# Improving a Minibinder Against Enhancer of Yellow 2 Transcription Factor

The target is Enhancer of yellow 2 transcription factor from Anopheles.

Target sequence: MYSKSTDQITLLHGDRVRLKHLLRTRLVECGWTEQVKLLGRKAIIDGGETNVDNIIQKITPEARGLIPDLVKKELLEKIRLILQEQQRRDILKRKDELKKKDEHRKKEDFMKKDTK

Starting binder sequence: MSEAEKELLKILKEVVWPEILLKIAKENGNPKEVKKLIKKLMKIDSPEAREDYKKLMKEVEKIIKERKKQ

In silico complex, binder last:
């Protein structure tokens, strides 16, 4: 049965940290950090915005749109491989737990046989 | 949308937001308001994001101190 909800699988902490480091490296290499600096300057100086939450909401779509597709594709592929490995480990872990439960059930059946 | 695409969007947000917040603080935004938002995000976001926000907080506090010298 292939009915497991994969929508709730998330990255492990260490993998997320490594992926964020990779993304930062790529964004520095492509000049994205300098472009975001200019977007922030534009919103504050030219737009007159003082509310930080409004500035973030205004800038975020533009900043995300400046990220090269090649960088997004690299990260997406690495995430897919990591999540596939996690799913493989979960399957193996469940098989091992079922073996242990079966052994425990057999032991309990033996013990019930001895109770008078 | 796949789980991998959902995780990509989370990672993009977690990298993009701290960088935007730092630029806002540097470009004569309200660095005290930025500081408040960082504290709020540290309570809500993942443990991985907290390390980034701690580093960002130190840089924002530097900006506040430098402006007091003016």
């Amino acid at each position: 049965m292939y009915s497991k909800s994969t929508d709730q699988i998330t990255l492990l902490h260490g993998d997320r940290v490594r992926l964020k480091h990779l993304l930062r490296t790529r964004l520095v290499e492509c000049g994205w950090t300098e472009q975001v600096k200019l977007l922030g300057r534009k919103a504050i100086i030219d737009g007159g915005e003082t509310n930080v939450d409004n500035i973030i909401q205004k800038i975020t779509p533009e900043a995300r749109g400046l990220i090269p597709d090649l960088v997004k594709k690299e990260l997406l592929e690495k995430i897919r491989l990591i999540l596939q490995e996690q799913q493989r480990r979960d399957i193996l872990k469940r098989k091992d737990e079922l073996k242990k439960k079966d052994e425990h059930r057999k032991k309990e059946d033996f013990m019930k046989k001895d109770t008078k | 949308m796949s789980e991998a695409e959902k995780e990509l969007l989370k990672i993009l947000k977690e990298v993009v937001w701290p960088e935007i917040l730092l630029k806002i603080a540097k470009e004569n935004g309200n660095p005290k308001e930025v500081k408040k938002l960082i504290k709020k995000l540290m309570k809500i976001d993942s443990p991985e994001a907290r390390e980034d926000y701690k580093k960002l907080m130190k840089e924002v506090e530097k900006i506040i101190k430098e402006r007091k010298k003016q």

The structures and binding effects described here are all computed predictions, not experimental findings.

## Step 1: glutamine in place of Leu21

The mutation put glutamine in place of the binder's Leu21, in helix 1. The variant was predicted to bind the target more weakly than the template, which stayed unchanged. Leu21 had packed against the target's Ile56, and Gln21 still touched it. The likely problem is polarity, since an amide is a poorer partner than leucine for a greasy isoleucine. Contacts from binder residues Glu33 and Val34 to the target's Val52 also disappeared.

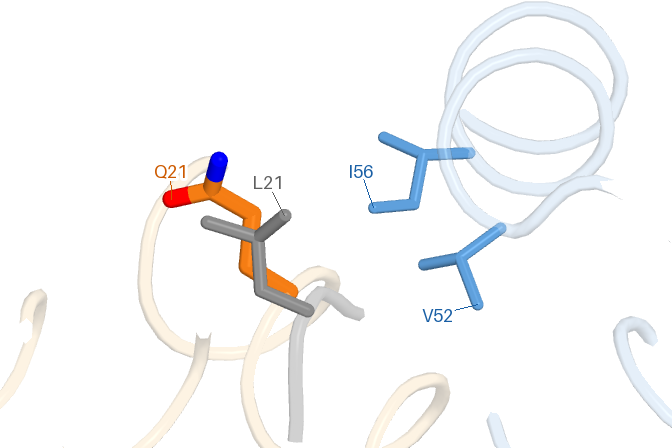
Glutamine in place of Leu21, near the target's Val52 and Ile56, with the old side chain in gray, the new one in orange and the target's residues in blue. In every panel, a dashed line is a polar contact in that particular model; the text counts only contacts that most of the models share.

## Step 2: arginine in place of Lys6, glycine in place of Asp52

This step paired arginine in place of Lys6 (helix 1) with glycine in place of Asp52 (helix 3). Carrying both, the binder was expected to attach to the target less firmly, so neither was kept. Lys6 had no lasting contact, while Arg6 rested on the target's Gln8. Asp52 had formed salt bridges with the target's Lys20 and Arg24, and Gly52 has no side chain to form them. That lost charge pairing may explain the result, though the two mutations were not separated.

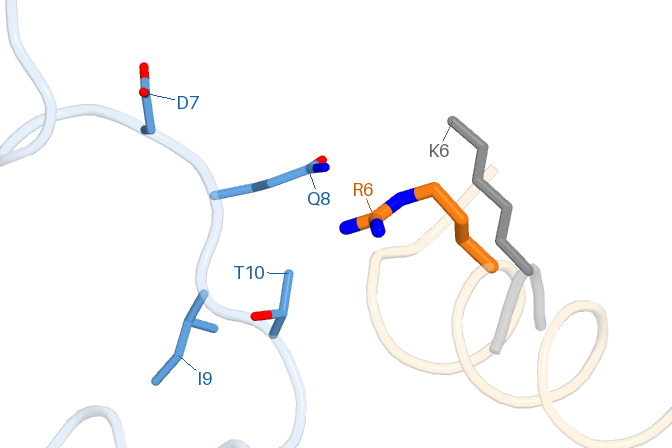
Arginine in place of Lys6, near the target's Asp7, Gln8, Ile9 and Thr10.

## Step 3: lysine in place of Leu37

Here lysine took the place of Leu37 in helix 2 of the binder. The variant was predicted to bind more tightly than the template, and Lys37 was carried forward. Leu37 had made only slight contact with the target's Val52 and Ile56. Lys37 packed against Ile56 and Asp53 and formed a salt bridge with Asp53. The simplest inference is that a positive charge suits this spot because the target offers a negative one.

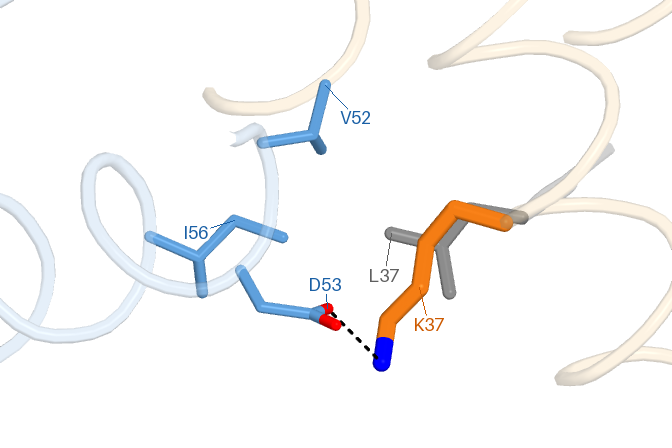
Lysine in place of Leu37, near the target's Val52, Asp53 and Ile56.

## Step 4: alanine in place of Glu14, serine in place of Val34

The two mutations were alanine in place of Glu14 (helix 1) and serine in place of Val34 (helix 2). With them, the binder was modelled as holding the target less firmly, and the template did not change. Glu14 had made salt bridges with the target's Arg16 and Lys20; Ala14 kept only some packing on Lys20. Val34 had packed on the target's Val52, which Ser34 hardly reached. Lost charge pairing and lost greasy contact could both have contributed, and this step cannot apportion the blame.

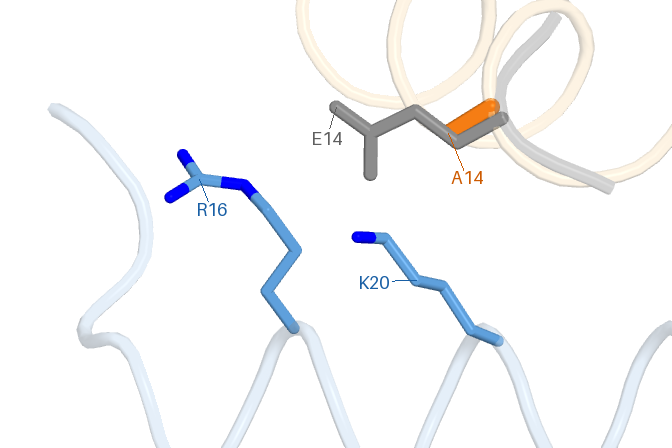
Alanine in place of Glu14, near the target's Arg16 and Lys20.

## Step 5: methionine in place of Trp17, leucine in place of Asn28

This step put methionine in place of Trp17 (helix 1) and leucine in place of Asn28, in the loop after that helix. One would expect this variant to bind the target more tightly than the template, and both mutations were kept. Trp17 had made only light contact with the target's Thr60, whereas Met17 packed on Ile56. Asn28 had packed on the target's Ile44; Leu28 did so too and added Thr50. A greasy side chain seems a natural match for Ile44, but the pair was tested together.

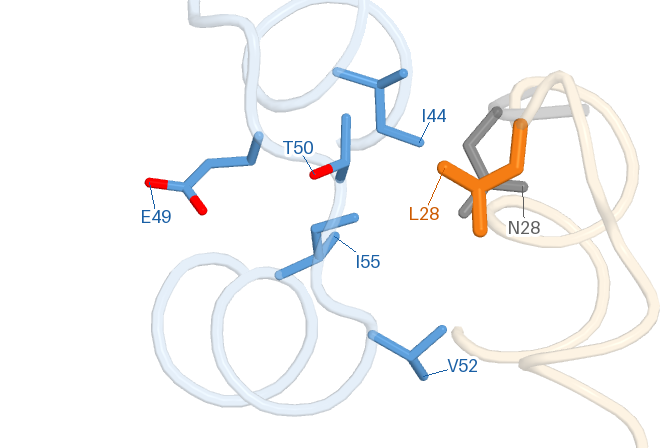
Leucine in place of Asn28, near the target's Ile44, Glu49, Thr50, Val52 and Ile55.

## Step 6: isoleucine in place of Leu28, proline in place of Gly29, serine in place of Glu48

Three mutations came together: isoleucine in place of Leu28 and proline in place of Gly29, both in the loop, and serine in place of Glu48 in helix 3. The binder carrying them was predicted to attach more firmly, and all three entered the template. Ile28 made lighter contact than Leu28 but was near Val52 and Ile55 as well as Ile44 and Thr50. Pro29 just reached Ile44. Glu48 had packed on the target's His13 and Arg16; Ser48 instead hydrogen-bonded to Lys20 through both its backbone and its side chain. Those hydrogen bonds may have helped, but no single mutation can take the credit.

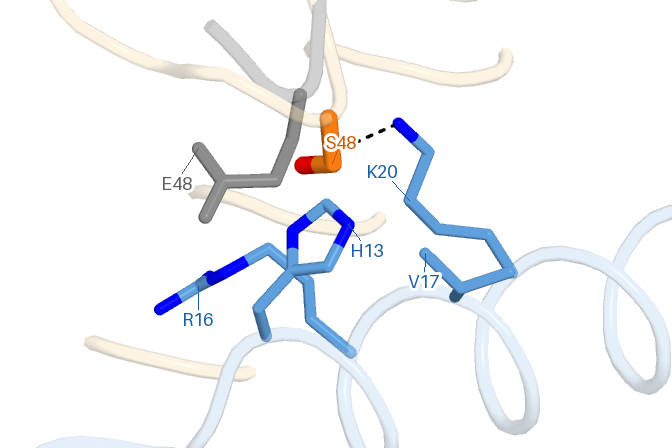
Serine in place of Glu48, near the target's His13, Arg16, Val17 and Lys20.

## Step 7: asparagine in place of Lys13, arginine in place of Ser48

Asparagine replaced Lys13 in helix 1, and arginine replaced Ser48 in helix 3. Compared with the template, this variant was expected to bind about as tightly, so the template stayed. Asn13 gained a hydrogen bond to the target's Arg64. Arg48 kept the backbone hydrogen bond to Lys20 but lay close to Arg16, a like charge, and the binder's Glu7 lost its salt bridge with Arg16. The gain and the losses may have roughly cancelled.

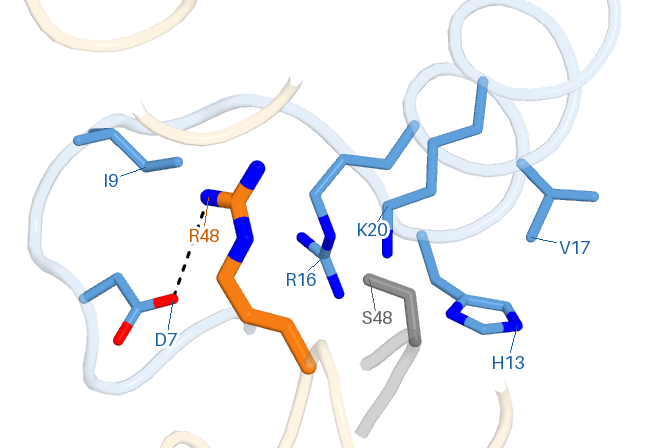
Arginine in place of Ser48, near the target's Asp7, Ile9, His13, Arg16, Val17 and Lys20.

## Step 8: aspartate in place of Glu3

Aspartate replaced Glu3, near the start of helix 1. The binder was predicted to attach with about equal firmness, and the mutation was not carried forward. Glu3 had only grazed the target's Gln8, Ile9 and Leu83. Asp3 packed on Gln8 and Ile9, and its side chain hydrogen-bonded to the backbone of Ile9. The contacts look better on paper, and they do not explain why the prediction failed to improve.

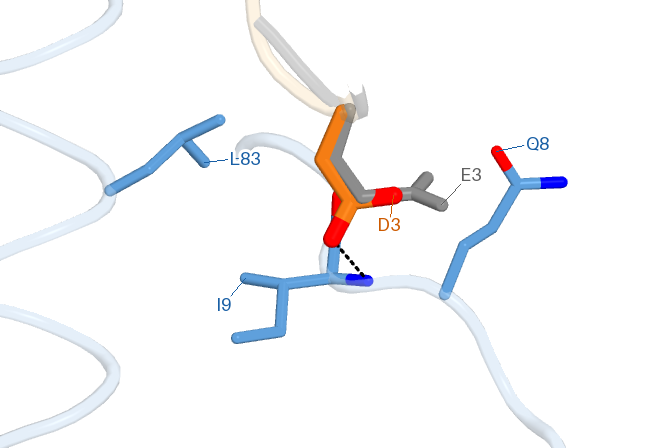
Aspartate in place of Glu3, near the target's Gln8, Ile9 and Leu83.

## Step 9: glutamine in place of Glu5, aspartate in place of Glu14, proline in place of Glu27

All three mutations were in helix 1: glutamine in place of Glu5, aspartate in place of Glu14 and proline in place of Glu27. One would expect the variant to bind about as tightly as the template, which was retained. Gln5 still packed on the target's Leu76, and Asp14 kept the salt bridge with Lys20. Pro27 lost the salt bridge with Arg41 but packed on Ile44 and Ile45. Greasy contact there may have offset the lost charge pair.

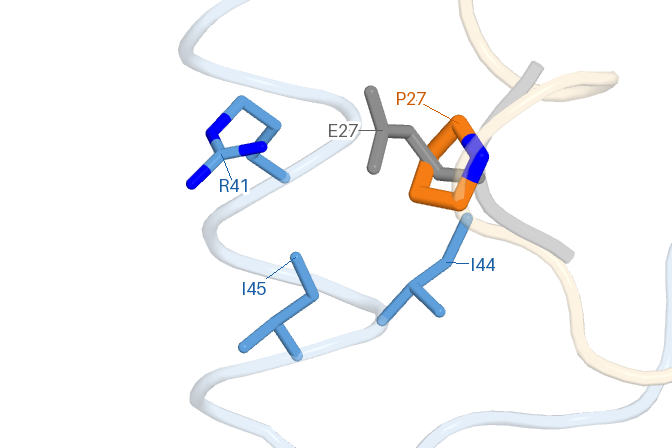
Proline in place of Glu27, near the target's Arg41, Ile44 and Ile45.

## Step 10: alanine in place of Glu5, arginine in place of Leu12, leucine in place of Ile28

Alanine replaced Glu5 and arginine replaced Leu12, both in helix 1, while leucine returned in place of Ile28 in the loop. The binder was modelled as attaching about as firmly as before, so nothing was kept. Ala5 made little contact with the target's Leu76. Arg12 gave up Leu23 for Ile67 and stayed against Arg64, a like charge. Leu28 packed on Ile44 and Thr50. The firmer loop contact may have balanced the less favorable charge.

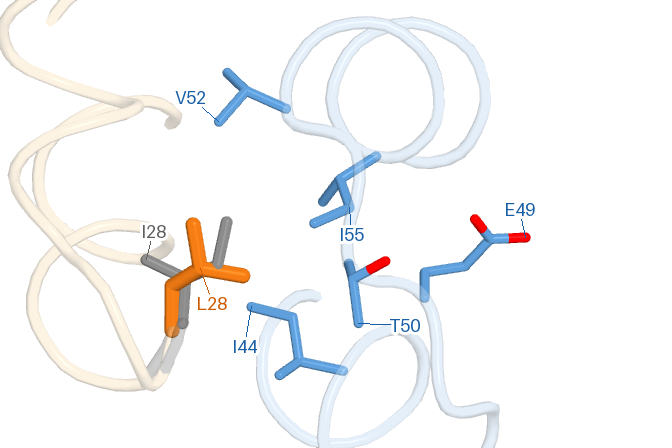
Leucine in place of Ile28, near the target's Ile44, Glu49, Thr50, Val52 and Ile55.

## Step 11: isoleucine in place of Ala4, glutamine in place of Glu19

Isoleucine replaced Ala4 and glutamine replaced Glu19, both in helix 1. This variant was predicted to bind about as tightly as the template, which stayed in place. Ala4 had touched only the target's Arg80, while the larger Ile4 also reached Leu76 and Ile79. However, the binder's Glu5 lost its contact with Leu76, so part of the gain may have been an exchange. Gln19 packed on Trp32 just as Glu19 had.

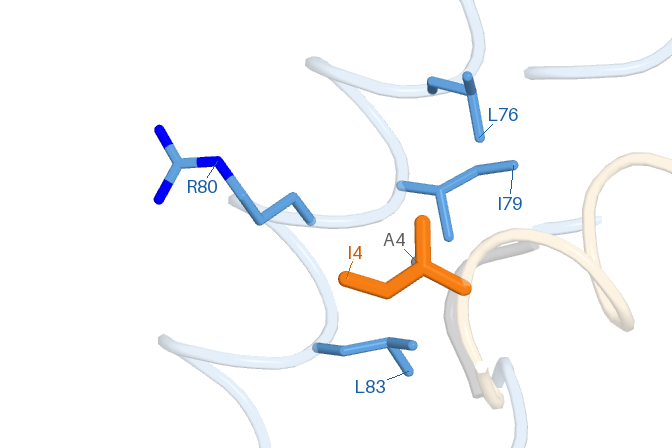
Isoleucine in place of Ala4, near the target's Leu76, Ile79, Arg80 and Leu83.

## Step 12: alanine in place of Met17

Alanine replaced Met17 in helix 1. Carrying it, the binder was expected to hold the target with about the same firmness, and Met17 remained. The small Ala17 lost the contact with the target's Ile56, but the binder's Ile24 picked up that residue. This may be why the loss cost so little.

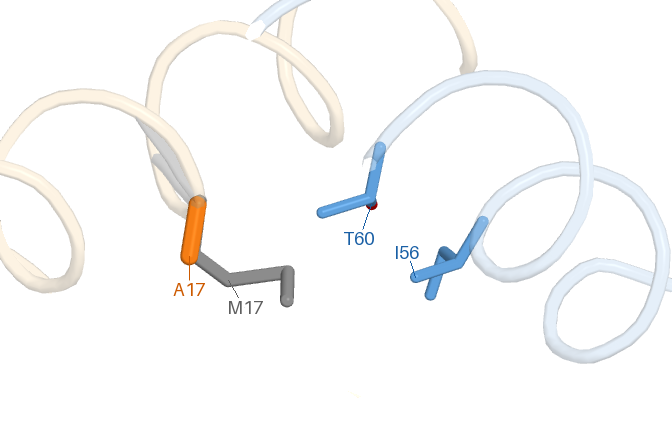
Alanine in place of Met17, near the target's Ile56 and Thr60.

## Step 13: methionine in place of Leu8, glycine in place of Asp52

Methionine replaced Leu8 in helix 1, and glycine again replaced Asp52 in helix 3. Compared with the template, the variant was predicted to bind about equally tightly, and neither mutation was kept. Met8 held on to the target's Leu76 and Ile79 and added Lys72 and Leu75. Gly52 again lost the salt bridges with Lys20 and Arg24. The extra greasy contact may have compensated.

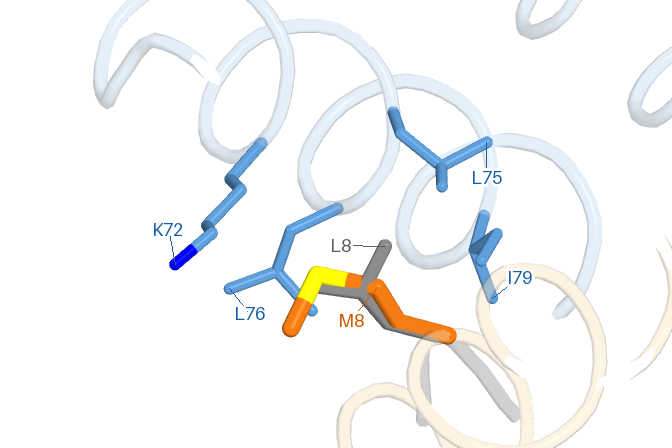
Methionine in place of Leu8, near the target's Lys72, Leu75, Leu76 and Ile79.

## Step 14: isoleucine in place of Val16, glutamine in place of Lys23

Both mutations were in helix 1: isoleucine in place of Val16 and glutamine in place of Lys23. The binder was predicted to attach about as firmly, leaving the template as it was. Ile16 kept Val16's contacts with the target's Trp32 and Arg64 and added Ile67. Gln23 packed on Val36 and Lys37, as Lys23 had. With the contacts so similar, a similar prediction is unsurprising.

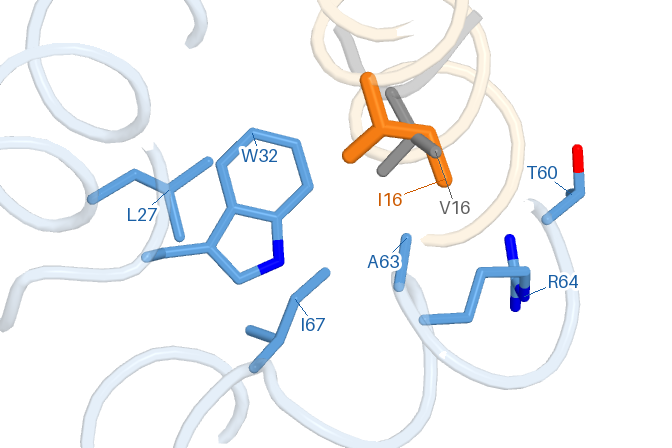
Isoleucine in place of Val16, near the target's Leu27, Trp32, Thr60, Ala63, Arg64 and Ile67.

## Step 15: arginine in place of Ile11, glutamine in place of Glu14, tyrosine in place of Ile28

Arginine replaced Ile11 and glutamine replaced Glu14 in helix 1, with tyrosine in place of Ile28 in the loop. One would expect this variant to bind the target much more weakly than the template, and all three were dropped. Ile11 had packed on the target's Leu19 and Lys20; Arg11 kept Leu19 but sat near Arg16, a like charge. Gln14 lost the salt bridge with Lys20. Tyr28 actually gained contacts, including a side-chain hydrogen bond to the backbone of Thr50. The charge changes in helix 1 are the likelier cause, though this was not isolated.

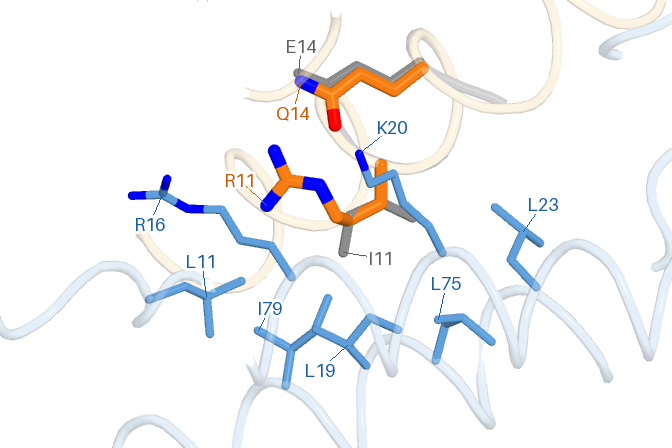
Arginine in place of Ile11 and glutamine in place of Glu14, near the target's Leu11, Arg16, Leu19, Lys20, Leu23, Leu75 and Ile79.

## Step 16: leucine in place of Lys35

Leucine replaced Lys35 in helix 2. The binder was modelled as attaching with about equal firmness, and Lys35 stayed. Neither side chain had a lasting contact with the target, which fits the lack of effect.

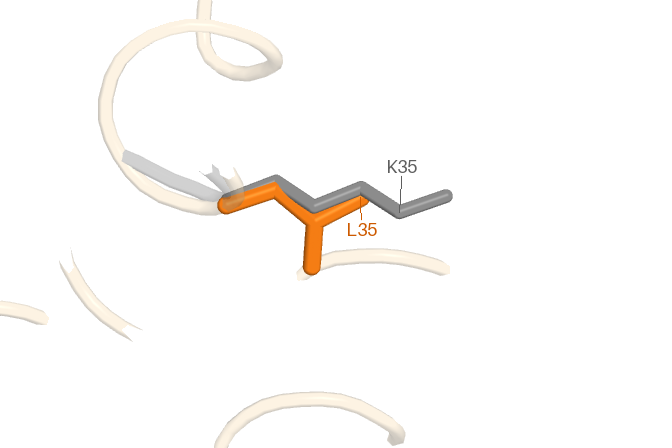
Leucine in place of Lys35, with no target residue close enough to be drawn.

## Step 17: methionine in place of Glu3, tryptophan in place of Ile24

Methionine replaced Glu3 and tryptophan replaced Ile24, both in helix 1. The variant was predicted to bind far more weakly than the template, so neither was kept. Met3 made only slight contacts, as Glu3 had. Ile24 had packed on the target's Ile44 and Ile55; Trp24 lost Ile44 and spread over Gly40, Ile55, Ile56 and Ile59. Tryptophan may simply be too bulky here, since neighboring binder residues Val16, Ile20 and Lys23 each lost a contact.

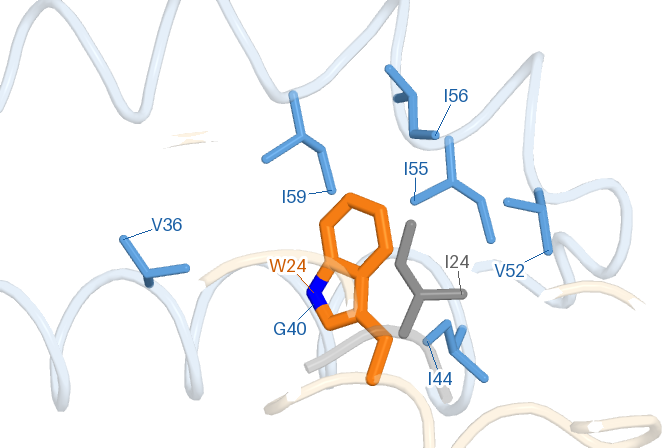
Tryptophan in place of Ile24, near the target's Val36, Gly40, Ile44, Val52, Ile55, Ile56 and Ile59.

## Step 18: isoleucine in place of Ala4, isoleucine in place of Glu7, leucine in place of Ile20

Three helix 1 mutations were combined: isoleucine in place of Ala4, isoleucine in place of Glu7 and leucine in place of Ile20. With them, the binder was expected to attach about as firmly, and the template held. Ile4 again reached the target's Leu76 and Ile79. Ile7 lost the salt bridge with Arg16 but still packed on Leu11 and Ile79. Leu20 kept Ile59 and Thr60 but lost Ala63. Added greasy contact at Ile4 may have paid for the lost charge pair.

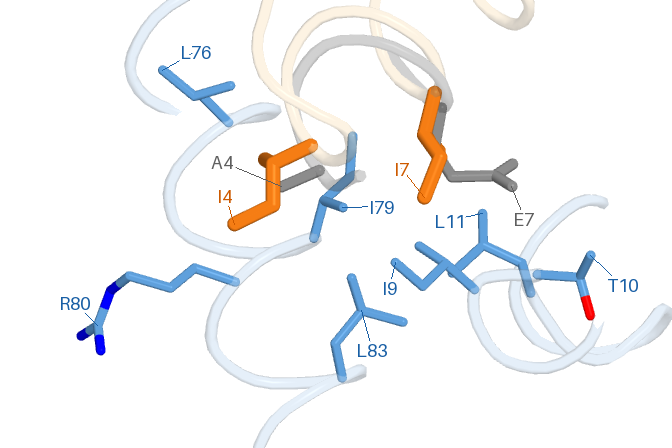
Isoleucine in place of Glu7 and of Ala4, near the target's Ile9, Thr10, Leu11, Leu76, Ile79, Arg80 and Leu83.

## Step 19: serine in place of Pro29

Serine replaced Pro29 in the loop. This variant was predicted to bind about as tightly as the template, which was left alone. Pro29 had only brushed the target's Ile44, and Ser29 had no lasting contact, so there was little to lose.

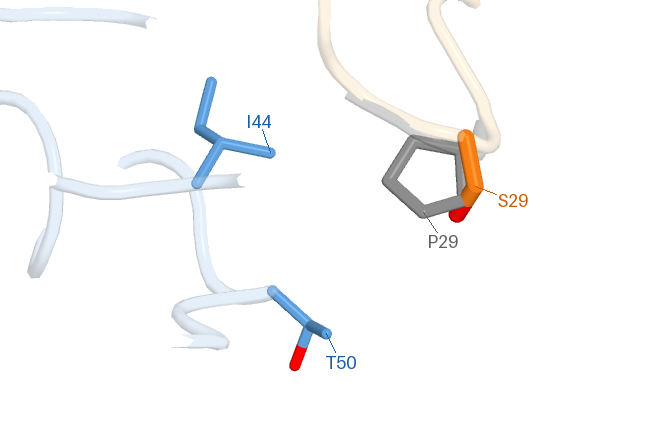
Serine in place of Pro29, near the target's Ile44 and Thr50.

## The final design

The best design was the template from step 6, carrying Met17, Ile28, Pro29, Lys37 and Ser48. It was predicted to bind far more tightly than the starting design, with a confidently modelled interface.

Final binder sequence: MSEAEKELLKILKEVVMPEILLKIAKEIPNPKEVKKKIKKLMKIDSPSAREDYKKLMKEVEKIIKERKKQ

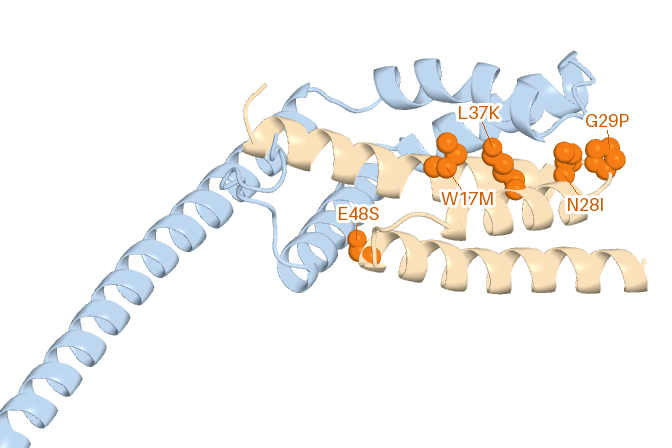
The whole final complex, with the target in pale blue, the binder in pale orange and the side chains that differ from the start shown as orange spheres.

## What this target wants from a binder

The predictions favor a first helix that lays a greasy face along the target. Leu21 should stay hydrophobic, because glutamine alone weakened the prediction. Ile24 appears to want a medium-sized greasy side chain and Ile11 an uncharged one, although tryptophan and arginine there were tested only alongside other mutations. Position 17 is less demanding: methionine and alanine came out about level.

Charge matters around that face. Position 14 seems to want an acid facing the target's Lys20: aspartate was tolerated, while alanine and glutamine appeared only in weakened combinations. Asp52 also pairs with basic residues, but its loss coincided with a weaker prediction once and an unchanged one once, so its value is uncertain. Lys37, facing the target's Asp53, is the clearest single gain.

In the loop, leucine and isoleucine both served at position 28, and Pro29 could become serine at no predicted cost. Position 48 accepted serine or arginine, the latter only alongside another mutation. What the predictions advise against is a polar side chain at position 21 and, more tentatively, added positive charge near the target's Arg16 or excess bulk at position 24.